The target was a DNA-binding transcriptional regulator of the MarR family, from Alphaproteobacteria. Its site was mostly helical and drew on two stretches of the chain, one in the first half and one near the C-terminus. The binder was a 113-residue nanobody.

Target sequence: METIRTCISFQASAAAKTIARLSRNRLTPHGVTPIQFAVLQAVSEAEHQTAADIGAALMIDSATIVGVIDRLSAMDLIARAPDLTDRRINRLSLTAQGRAALPAMQAAMDALNAEVDSALGASAPDVRSSLQGLASLQLLQKD

Starting nanobody: DVQLVESGGGLVQPGGSLRLSCAASESISSSDVLAWYRQGPGEQRELVAVILGNGLALYADSVKGRFTISRDNAKNMVYLLMSNLRPEDTAVYYCNRLMYIPWGQGTQVTVSS

Backbone model:
């Protein structure tokens, strides 16, 4: 390793911090953080899933996903309902307010995605696919 | 809403081969990562293989060297060629986009003498 700048750990961290800042800037007017938006979007894609299901899909640990859902519930954007068969299990859905608010958040994030794609040009599809590939390394390992 | 339908499962003897197919209801973006998962009896669903938009494939250690994932974007198809199958490969196999929550029905693979 000639310099820290060529270390994958540093490169990934720097890119992640940059994108997180850009995401926060676009989502702040809508009152949500990037992770809160990610959970809202995931729930909108697959209604009636558990917190564990959403957390697994987003690669978020169980303590963190519960906290995010608690906050979104306090904001009246997500609701919990007992499972019809096992009332100890709670299933997630968007509230009417959450369904109404989500399109503006989606548009803000679509604009960020377009800005990043434009900056990457012809490399954008490969970069996006490679980021997902890197994330999958954790899932492909036995732990 | 893209639907993915798995097929090609069946009963095979140890050491045998199978090719699983996954048909998408509409075009799959080259920026999407496509994946095969499996869920054995009483087990959690696990990621088995992924294929990037540029064709690069990654595999779980348990299947590396025996399984080959491929994609045909023109036909909206994803494949999993399984060779040298073992009883522990017995599972329902699912095709999906990586990080996508809705699941298809899957296809059962049973490796038994």
């Amino acid at each position: 390793m000639e310099t820290i700048r060529t270390c994958i750990s540093f490169q990934a961290s720097a890119a992640a911090k940059t994108i997180a800042r850009l995401s926060r800037n676009r989502l702040t007017p809508h009152g949500v953080t990037p992770i809160q938006f990610a959970v809202l979007q995931a729930v909108s894609e697959a209604e009636h899933q558990t917190a564990a299901d959403i957390g697994a899909a987003l690669m978020i640990d169980s303590a963190t996903i519960v906290g995010v859902i608690d906050r979104l519930s306090a904001m009246d954007l997500i609701a919990r309902a007992p499972d019809l068969t096992d009332r100890r299990i709670n299933r997630l859905s968007l509230t009417a307010q959450g369904r109404a608010a989500l399109p503006a958040m989606q548009a803000a994030m679509d604009a960020l995605n377009a800005e990043v794609d434009s900056a990457l040009g012809a490399s954008a599809p490969d970069v996006r696919s490679s980021l997902q590939g890197l994330a999958s390394l954790q899932l492909l390992q036995k732990d | 809403d893209v639907q993915l339908v798995e097929s090609g499962g069946g009963l095979v003897q140890p050491g045998g081969s199978l090719r699983l197919s996954c048909a998408a209801s509409e075009s799959i973006s080259s920026s999407d990562v496509l994946a095969w998962y499996r869920q054995g009896p009483g087990e959690q669903r696990e990621l088995v293989a992924v294929i990037l938009g540029n064709g690069l494939a990654l595999y779980a250690d348990s299947v590396k060297g025996r399984f080959t994932i491929s994609r045909d974007n023109a036909k909206n198809m994803v494949y999993l060629l399984m060779s040298n199958l073992r009883p522990e490969d017995t599972a329902v196999y699912y095709c999906n986009r990586l990080m996508y929550i809705p699941w298809g029905q899957g296809t059962q693979v049973t490796v038994s003498s």

Numbering runs sequentially along each chain, not by an antibody scheme, and changes always refer to the nanobody. All structures and affinities here are predictions, with no experiment behind them.

In the starting model, the nanobody's CDR1 and CDR2 lay along the target's P125–L140 stretch, helped by framework residue L47. CDR3 reached from target Q132 and S136 across to A42, A46, Q49, A57 and M59. Each candidate was built on the baseline, meaning the best design so far, and compared with it.

S31I+V33Q, in CDR1, gave a large predicted loss in affinity. S31 had rested against target P125 and R128, with a backbone hydrogen bond to Q132, while V33 touched target S129 and Q132. Both replacements were bulkier, but the complex could not be modelled reliably, so neither could be singled out.

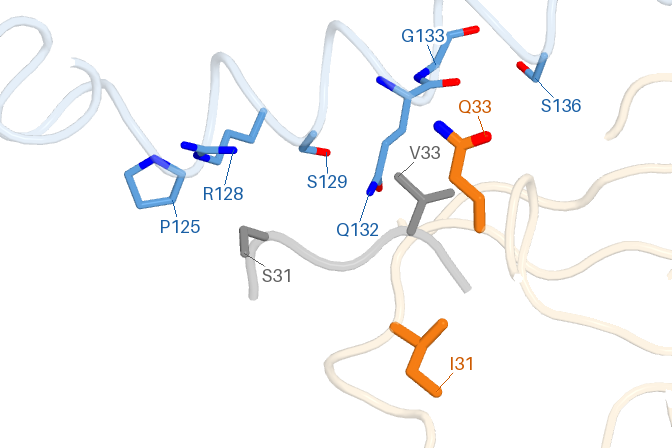
S31I+V33Q near target P125, S129 and Q132, with old side chains in gray, new ones in orange and target residues in blue. In every panel, a dashed line is a polar contact in that particular model; a bond that most other predictions lack is treated as absent in the text.

L98V+I101V, in CDR3, increased predicted affinity and became the baseline. V98 only grazed target Q132 and S136, where leucine had packed. V101 kept target A42 and A57, exchanged A46 for E45 and made a backbone hydrogen bond to Q49. The nanobody shifted: framework R45 formed a salt bridge with target D53, the backbones of S31 and V33 bonded to target S129 and Q132 respectively, and CDR2 loosened from S129. The smaller side chains may have allowed this new seating.

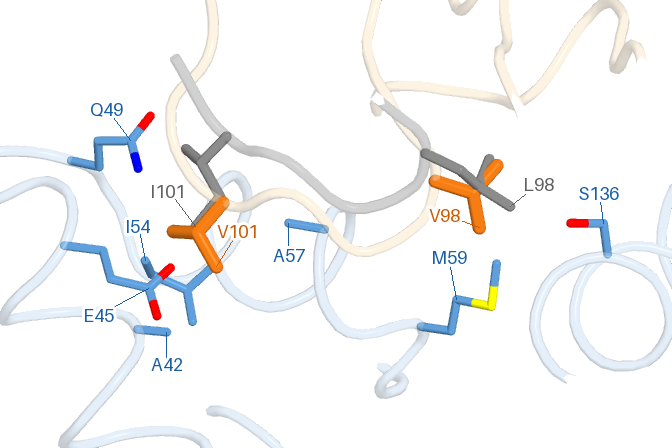
L98V+I101V beside target A42, E45, Q49, A57 and S136.

With L58S+V101K, predicted affinity decreased sharply. The nanobody's L58, in CDR2, had lain against target L137 and L140, and V101 against target A42, E45 and A57. No dependable complex emerged. Putting polar or charged groups at two largely nonpolar contacts was a plausible cause, even with target E45 near the lysine.

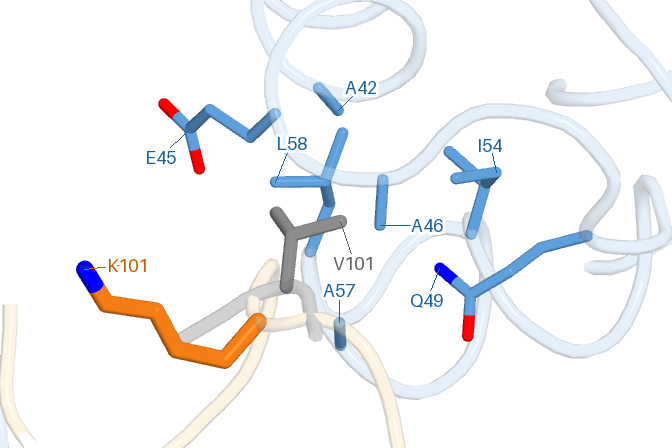
V101K laid onto the earlier design's pose, near target A42, E45 and A57.

V33N+M99F brought a predicted gain and was carried forward. M99 in CDR3 had touched only target Q132, whereas F99 spread across target L58, M59, Q132 and A135, a mostly hydrophobic patch well suited to an aromatic ring. N33 stayed against target Q132 but traded its backbone bond there for a side-chain bond to the backbone of target S129. The ring seemed the likelier contributor, though it was not tested alone.

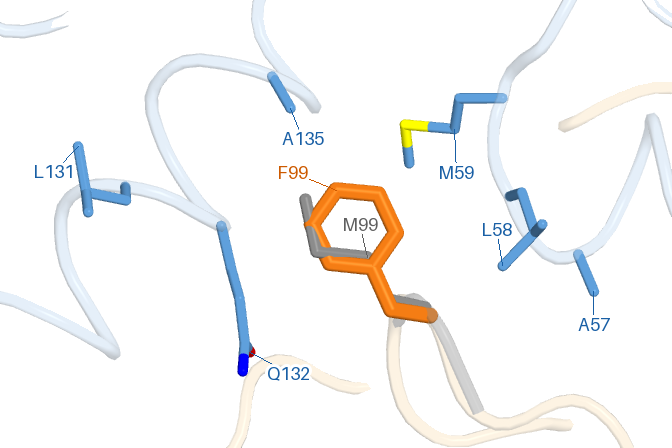
M99F among target L58, M59, Q132 and A135.

D32L+N33V decreased predicted affinity. D32 in CDR1 had no steady partner, and leucine merely brushed target S129 and Q132. V33 regained its backbone bond to target Q132. However, the nanobody moved, bringing S31 against target P125 and R128 while R45 lost both its salt bridge to target D53 and its contact with A56. That may have outweighed the new packing.

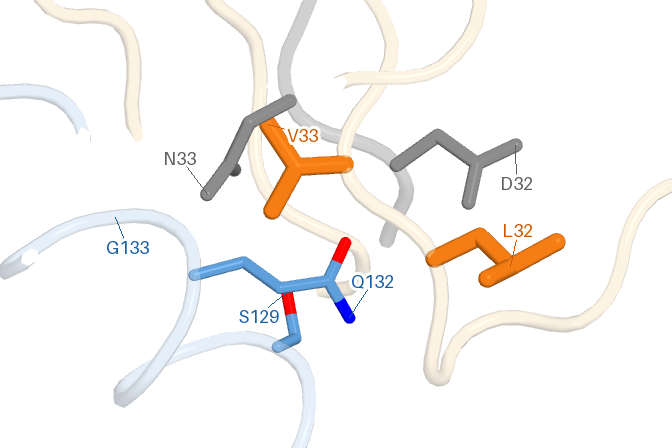
D32L+N33V beside target S129, Q132 and G133.

For S31L+N33V+Y100E, predicted affinity increased, and the baseline took all three changes. L31 kept the backbone bond to target S129 and added packing against it and P125, whose ring offers a leucine some nonpolar surface. V33 again bonded through its backbone to target Q132. In CDR3, E100 only skimmed target A57, as tyrosine had. Since N33V appeared in both this candidate and the previous one, the accompanying changes probably made the difference.

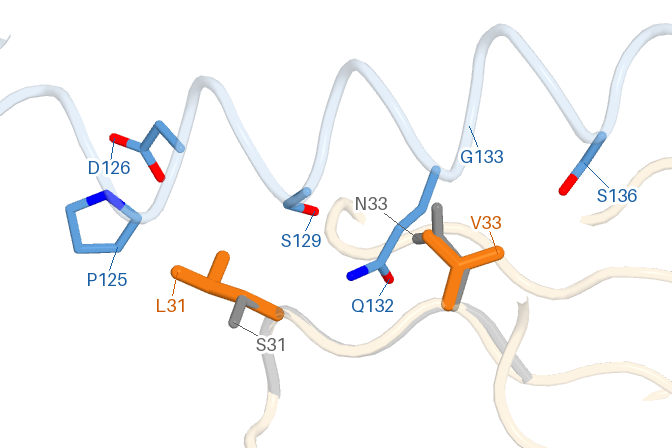
S31L+N33V near target P125, S129 and Q132.

V50G+Y59W, in CDR2, produced a large predicted loss. V50 had packed against target S136 and L139, and Y59 had sat at the edge of target L139 and L140. The model could not settle on a binding position. Glycine may have left a gap, or tryptophan may have crowded the rim.

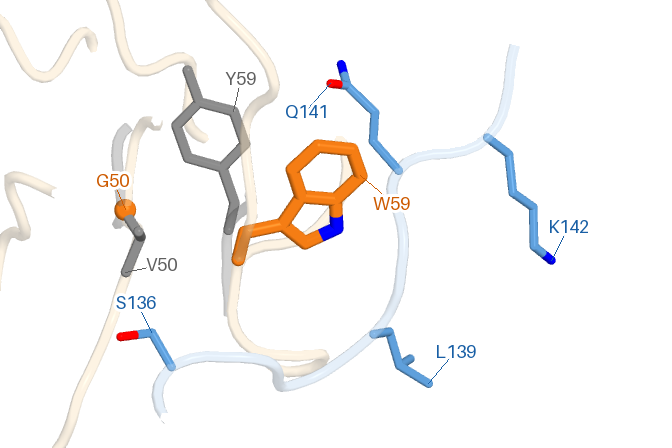
V50G+Y59W near target S136, L139 and K142.

L31S+G53K left predicted affinity about level, and the baseline stayed. S31 kept the backbone bond to target S129 but gave up leucine's packing there and on P125. In CDR2, where glycine had hardly reached target S129, K53 formed a salt bridge with target D126. The two effects may have cancelled, or both may have been small.

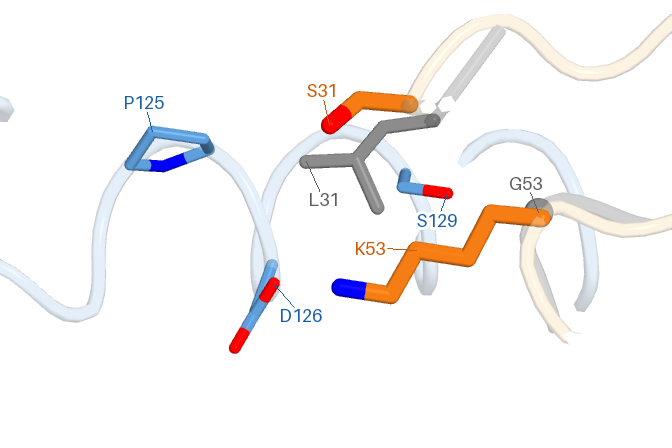
L31S+G53K near target P125, D126 and S129.

Predicted affinity fell steeply with V98L+V101I, which restored the starting residues at both positions. The valines had sat against target Q132 and against A42 and E45 respectively, and the candidate yielded no trustworthy complex. Each change added just one carbon, suggesting that the baseline fit left little room at one or both positions.

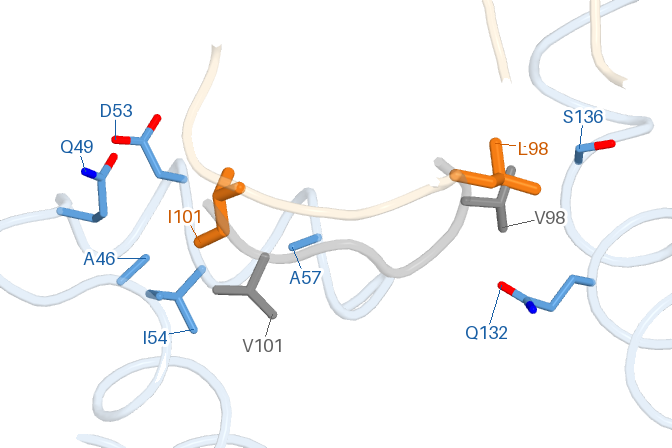
V98L+V101I near target Q49, A57, Q132 and S136.

L58T+V101F also gave a large predicted loss. The nanobody's T58 kept leucine's contact with target L139 and added L140. F101 touched target A42, A46, Q49, I54 and A57, a wider surface than valine had covered. Yet the backbone bonds from position 101 and framework W103 to target Q49 disappeared, as did that from V33 to target Q132. The ring may have propped the backbones away from their partners.

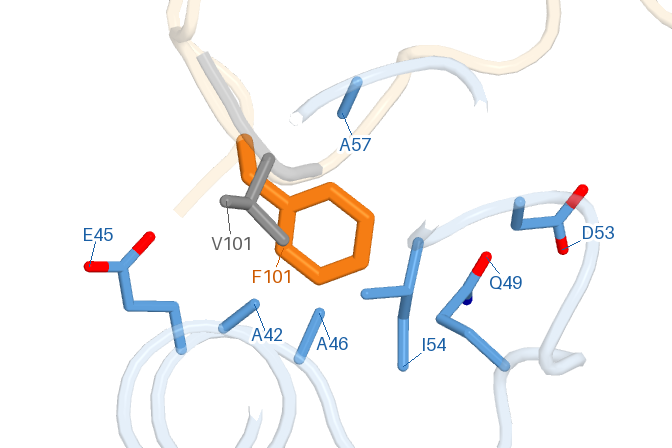
V101F among target A42, A46, Q49, I54 and A57.

L52T+V98L decreased predicted affinity greatly. L52 in CDR2 had made only glancing contact with target G133, while V98 packed against target Q132. No reliable structure resulted. This second large loss involving V98L cast suspicion on the longer side chain, without clearing L52T.

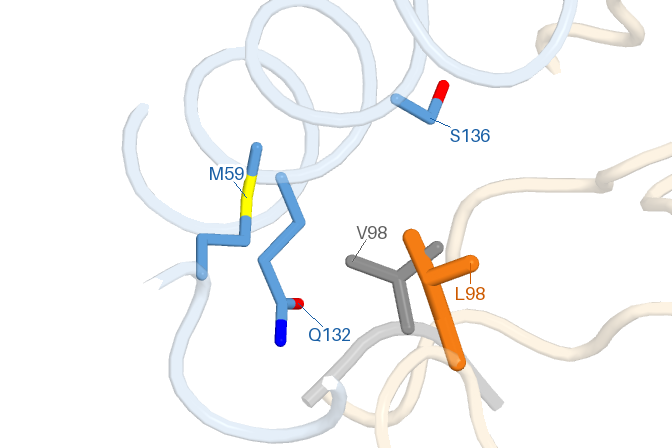
V98L near target M59, Q132 and S136.

L31I+V98I+F99Q led to a large predicted loss. I31 reproduced leucine's contacts, and I98 added target M59. Q99, though, held only M59 of the target patch that phenylalanine had covered. The backbone bonds from V33 to target Q132 and from W103 to target Q49 went too, along with R45's contact with target A56. A polar amide was probably a poor substitute for the ring.

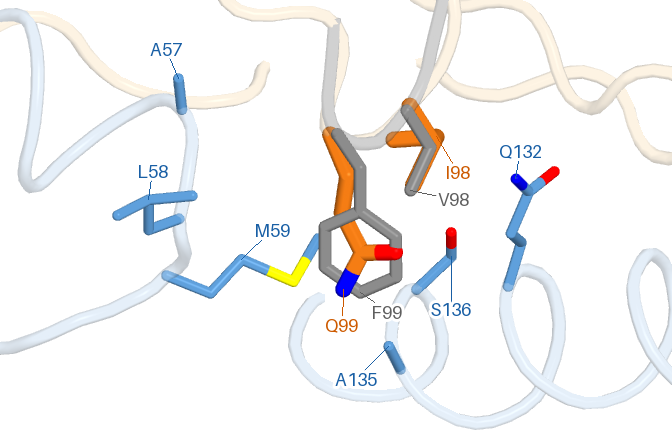
V98I+F99Q near target L58, M59, Q132 and A135.

With V33S+L58Y+Y59I, predicted affinity dropped a long way. S33 kept valine's contacts and added a side-chain bond to target Q132. The nanobody's Y58 lay against target L137 and L140 instead of L139, and its I59 made no steady contact. L52 moved against target G133, while V50 lost target L139. Weaker coverage of L139 might have mattered, but the contacts did not clearly explain so large a loss.

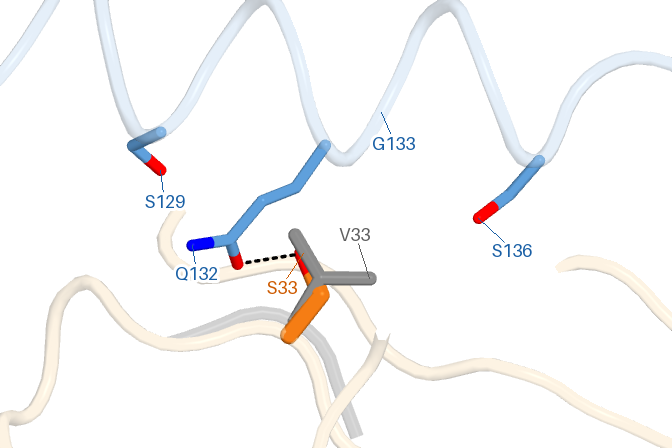
V33S beside target S129, Q132, G133 and S136.

G53S+F99W+E100N made no appreciable difference to predicted affinity and was not adopted. S53 formed a hydrogen bond with target S129, which glycine had only grazed. W99 covered phenylalanine's patch and extended to target L131, V98 picked up target M59, and N100 remained marginal at target A57. The patch appeared to tolerate a larger aromatic.

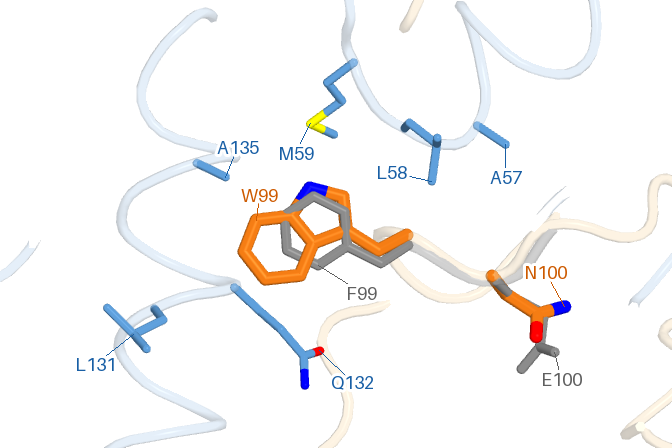
F99W+E100N near target A57, L58, M59, L131 and A135.

V33Q+V98I resulted in a predicted loss. Q33 kept the backbone bond to target Q132, added hydrogen bonds to target S129 and touched G133. I98 reached target M59 as well as Q132, and the nanobody's L58 gained target S136. These richer contacts did not account for the result, though crowding or the cost of burying an amide might.

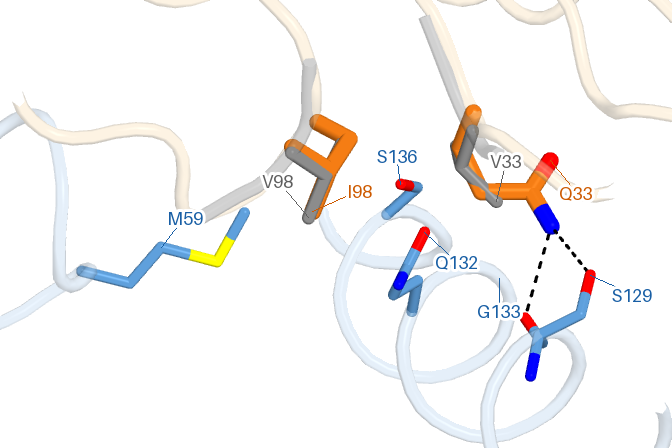
V33Q+V98I near target M59, S129, Q132 and G133.

D32H+F99S sharply decreased predicted affinity. D32 had been only lightly in contact with target Q132, whereas F99 had covered target L58, M59, Q132 and A135. The complex could not be placed with confidence. A small polar serine would leave that patch bare, making it the stronger suspect.

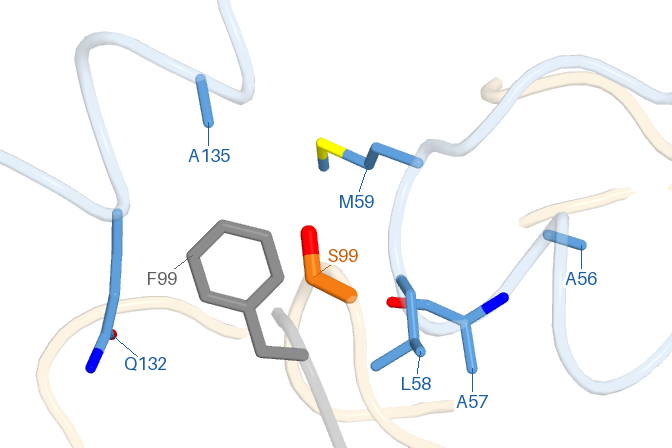
F99S laid onto the earlier design's pose, near target L58, M59, Q132 and A135.

V98I+F99G+P102D, all in CDR3, gave a large predicted loss. The changes enlarged the residue against target Q132, removed the aromatic ring and put a charge where proline had met target A46. No credible binding position was found. Gaining a glycine and losing a proline could also have made the loop more flexible.

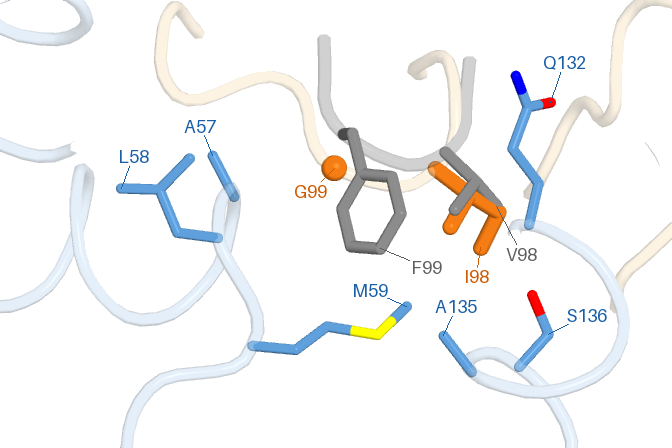
V98I+F99G laid onto the earlier design's pose, near target L58, M59, Q132 and A135.

Predicted affinity decreased heavily with L31N+V98N. L31 had packed against target P125 and S129, and V98 against target Q132, but this candidate's complex was too uncertain to interpret. A polar serine had been tolerated at position 31 alongside G53K, so the amide at 98 seemed the likelier problem.

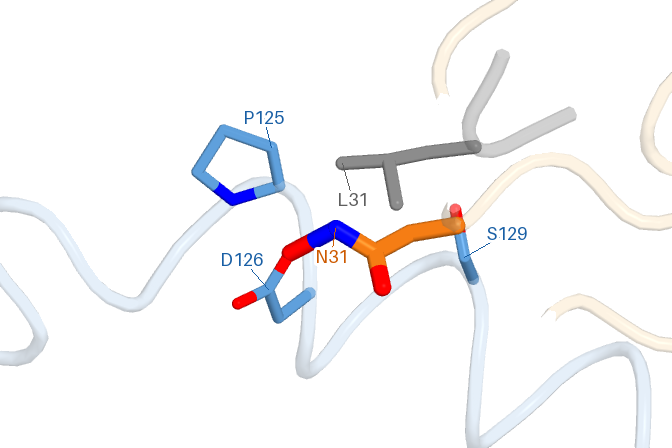
L31N near target P125, D126 and S129.

The best design overall was the baseline set by S31L+N33V+Y100E. It differed from the start by S31L+L98V+M99F+Y100E+I101V, with a large predicted gain in affinity and a confidently modelled interface.

Final nanobody: DVQLVESGGGLVQPGGSLRLSCAASESISSLDVLAWYRQGPGEQRELVAVILGNGLALYADSVKGRFTISRDNAKNMVYLLMSNLRPEDTAVYYCNRVFEVPWGQGTQVTVSS

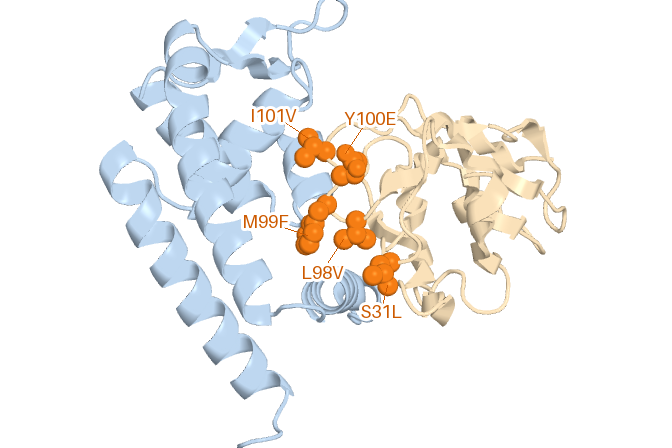
The whole final complex, with the target in pale blue, the nanobody in pale orange and side chains that differ from the start as orange spheres.

For this target, the predictions favored a CDR3 with an aromatic residue between two small hydrophobic ones. Phenylalanine at 99, or apparently tryptophan, suited the patch of target L58, M59, Q132 and A135. Valine suited both 98, against target Q132, and 101, against target A42 and E45, with P102 resting on target A46. The framework shared the interface, with R45 pairing with target D53 and W103 bonding to target Q49 and D53.

Along the target's C-terminal stretch, the favored design placed L31 on target P125 and S129 and V33 on target Q132, both with backbone hydrogen bonds. Its hydrophobic L47, V50 and L58 covered target L139. Nanobody positions 53 and 100 appeared more permissive.

The predictions argued against larger or polar side chains at 98 and 101, against losing the ring at 99, and against disturbing the nanobody's V50 and L58, although none of these changes was tested alone. Extra contacts did not reliably bring a predicted gain, especially when the backbone bonds to target Q49 and Q132 or the salt bridge to target D53 were lost.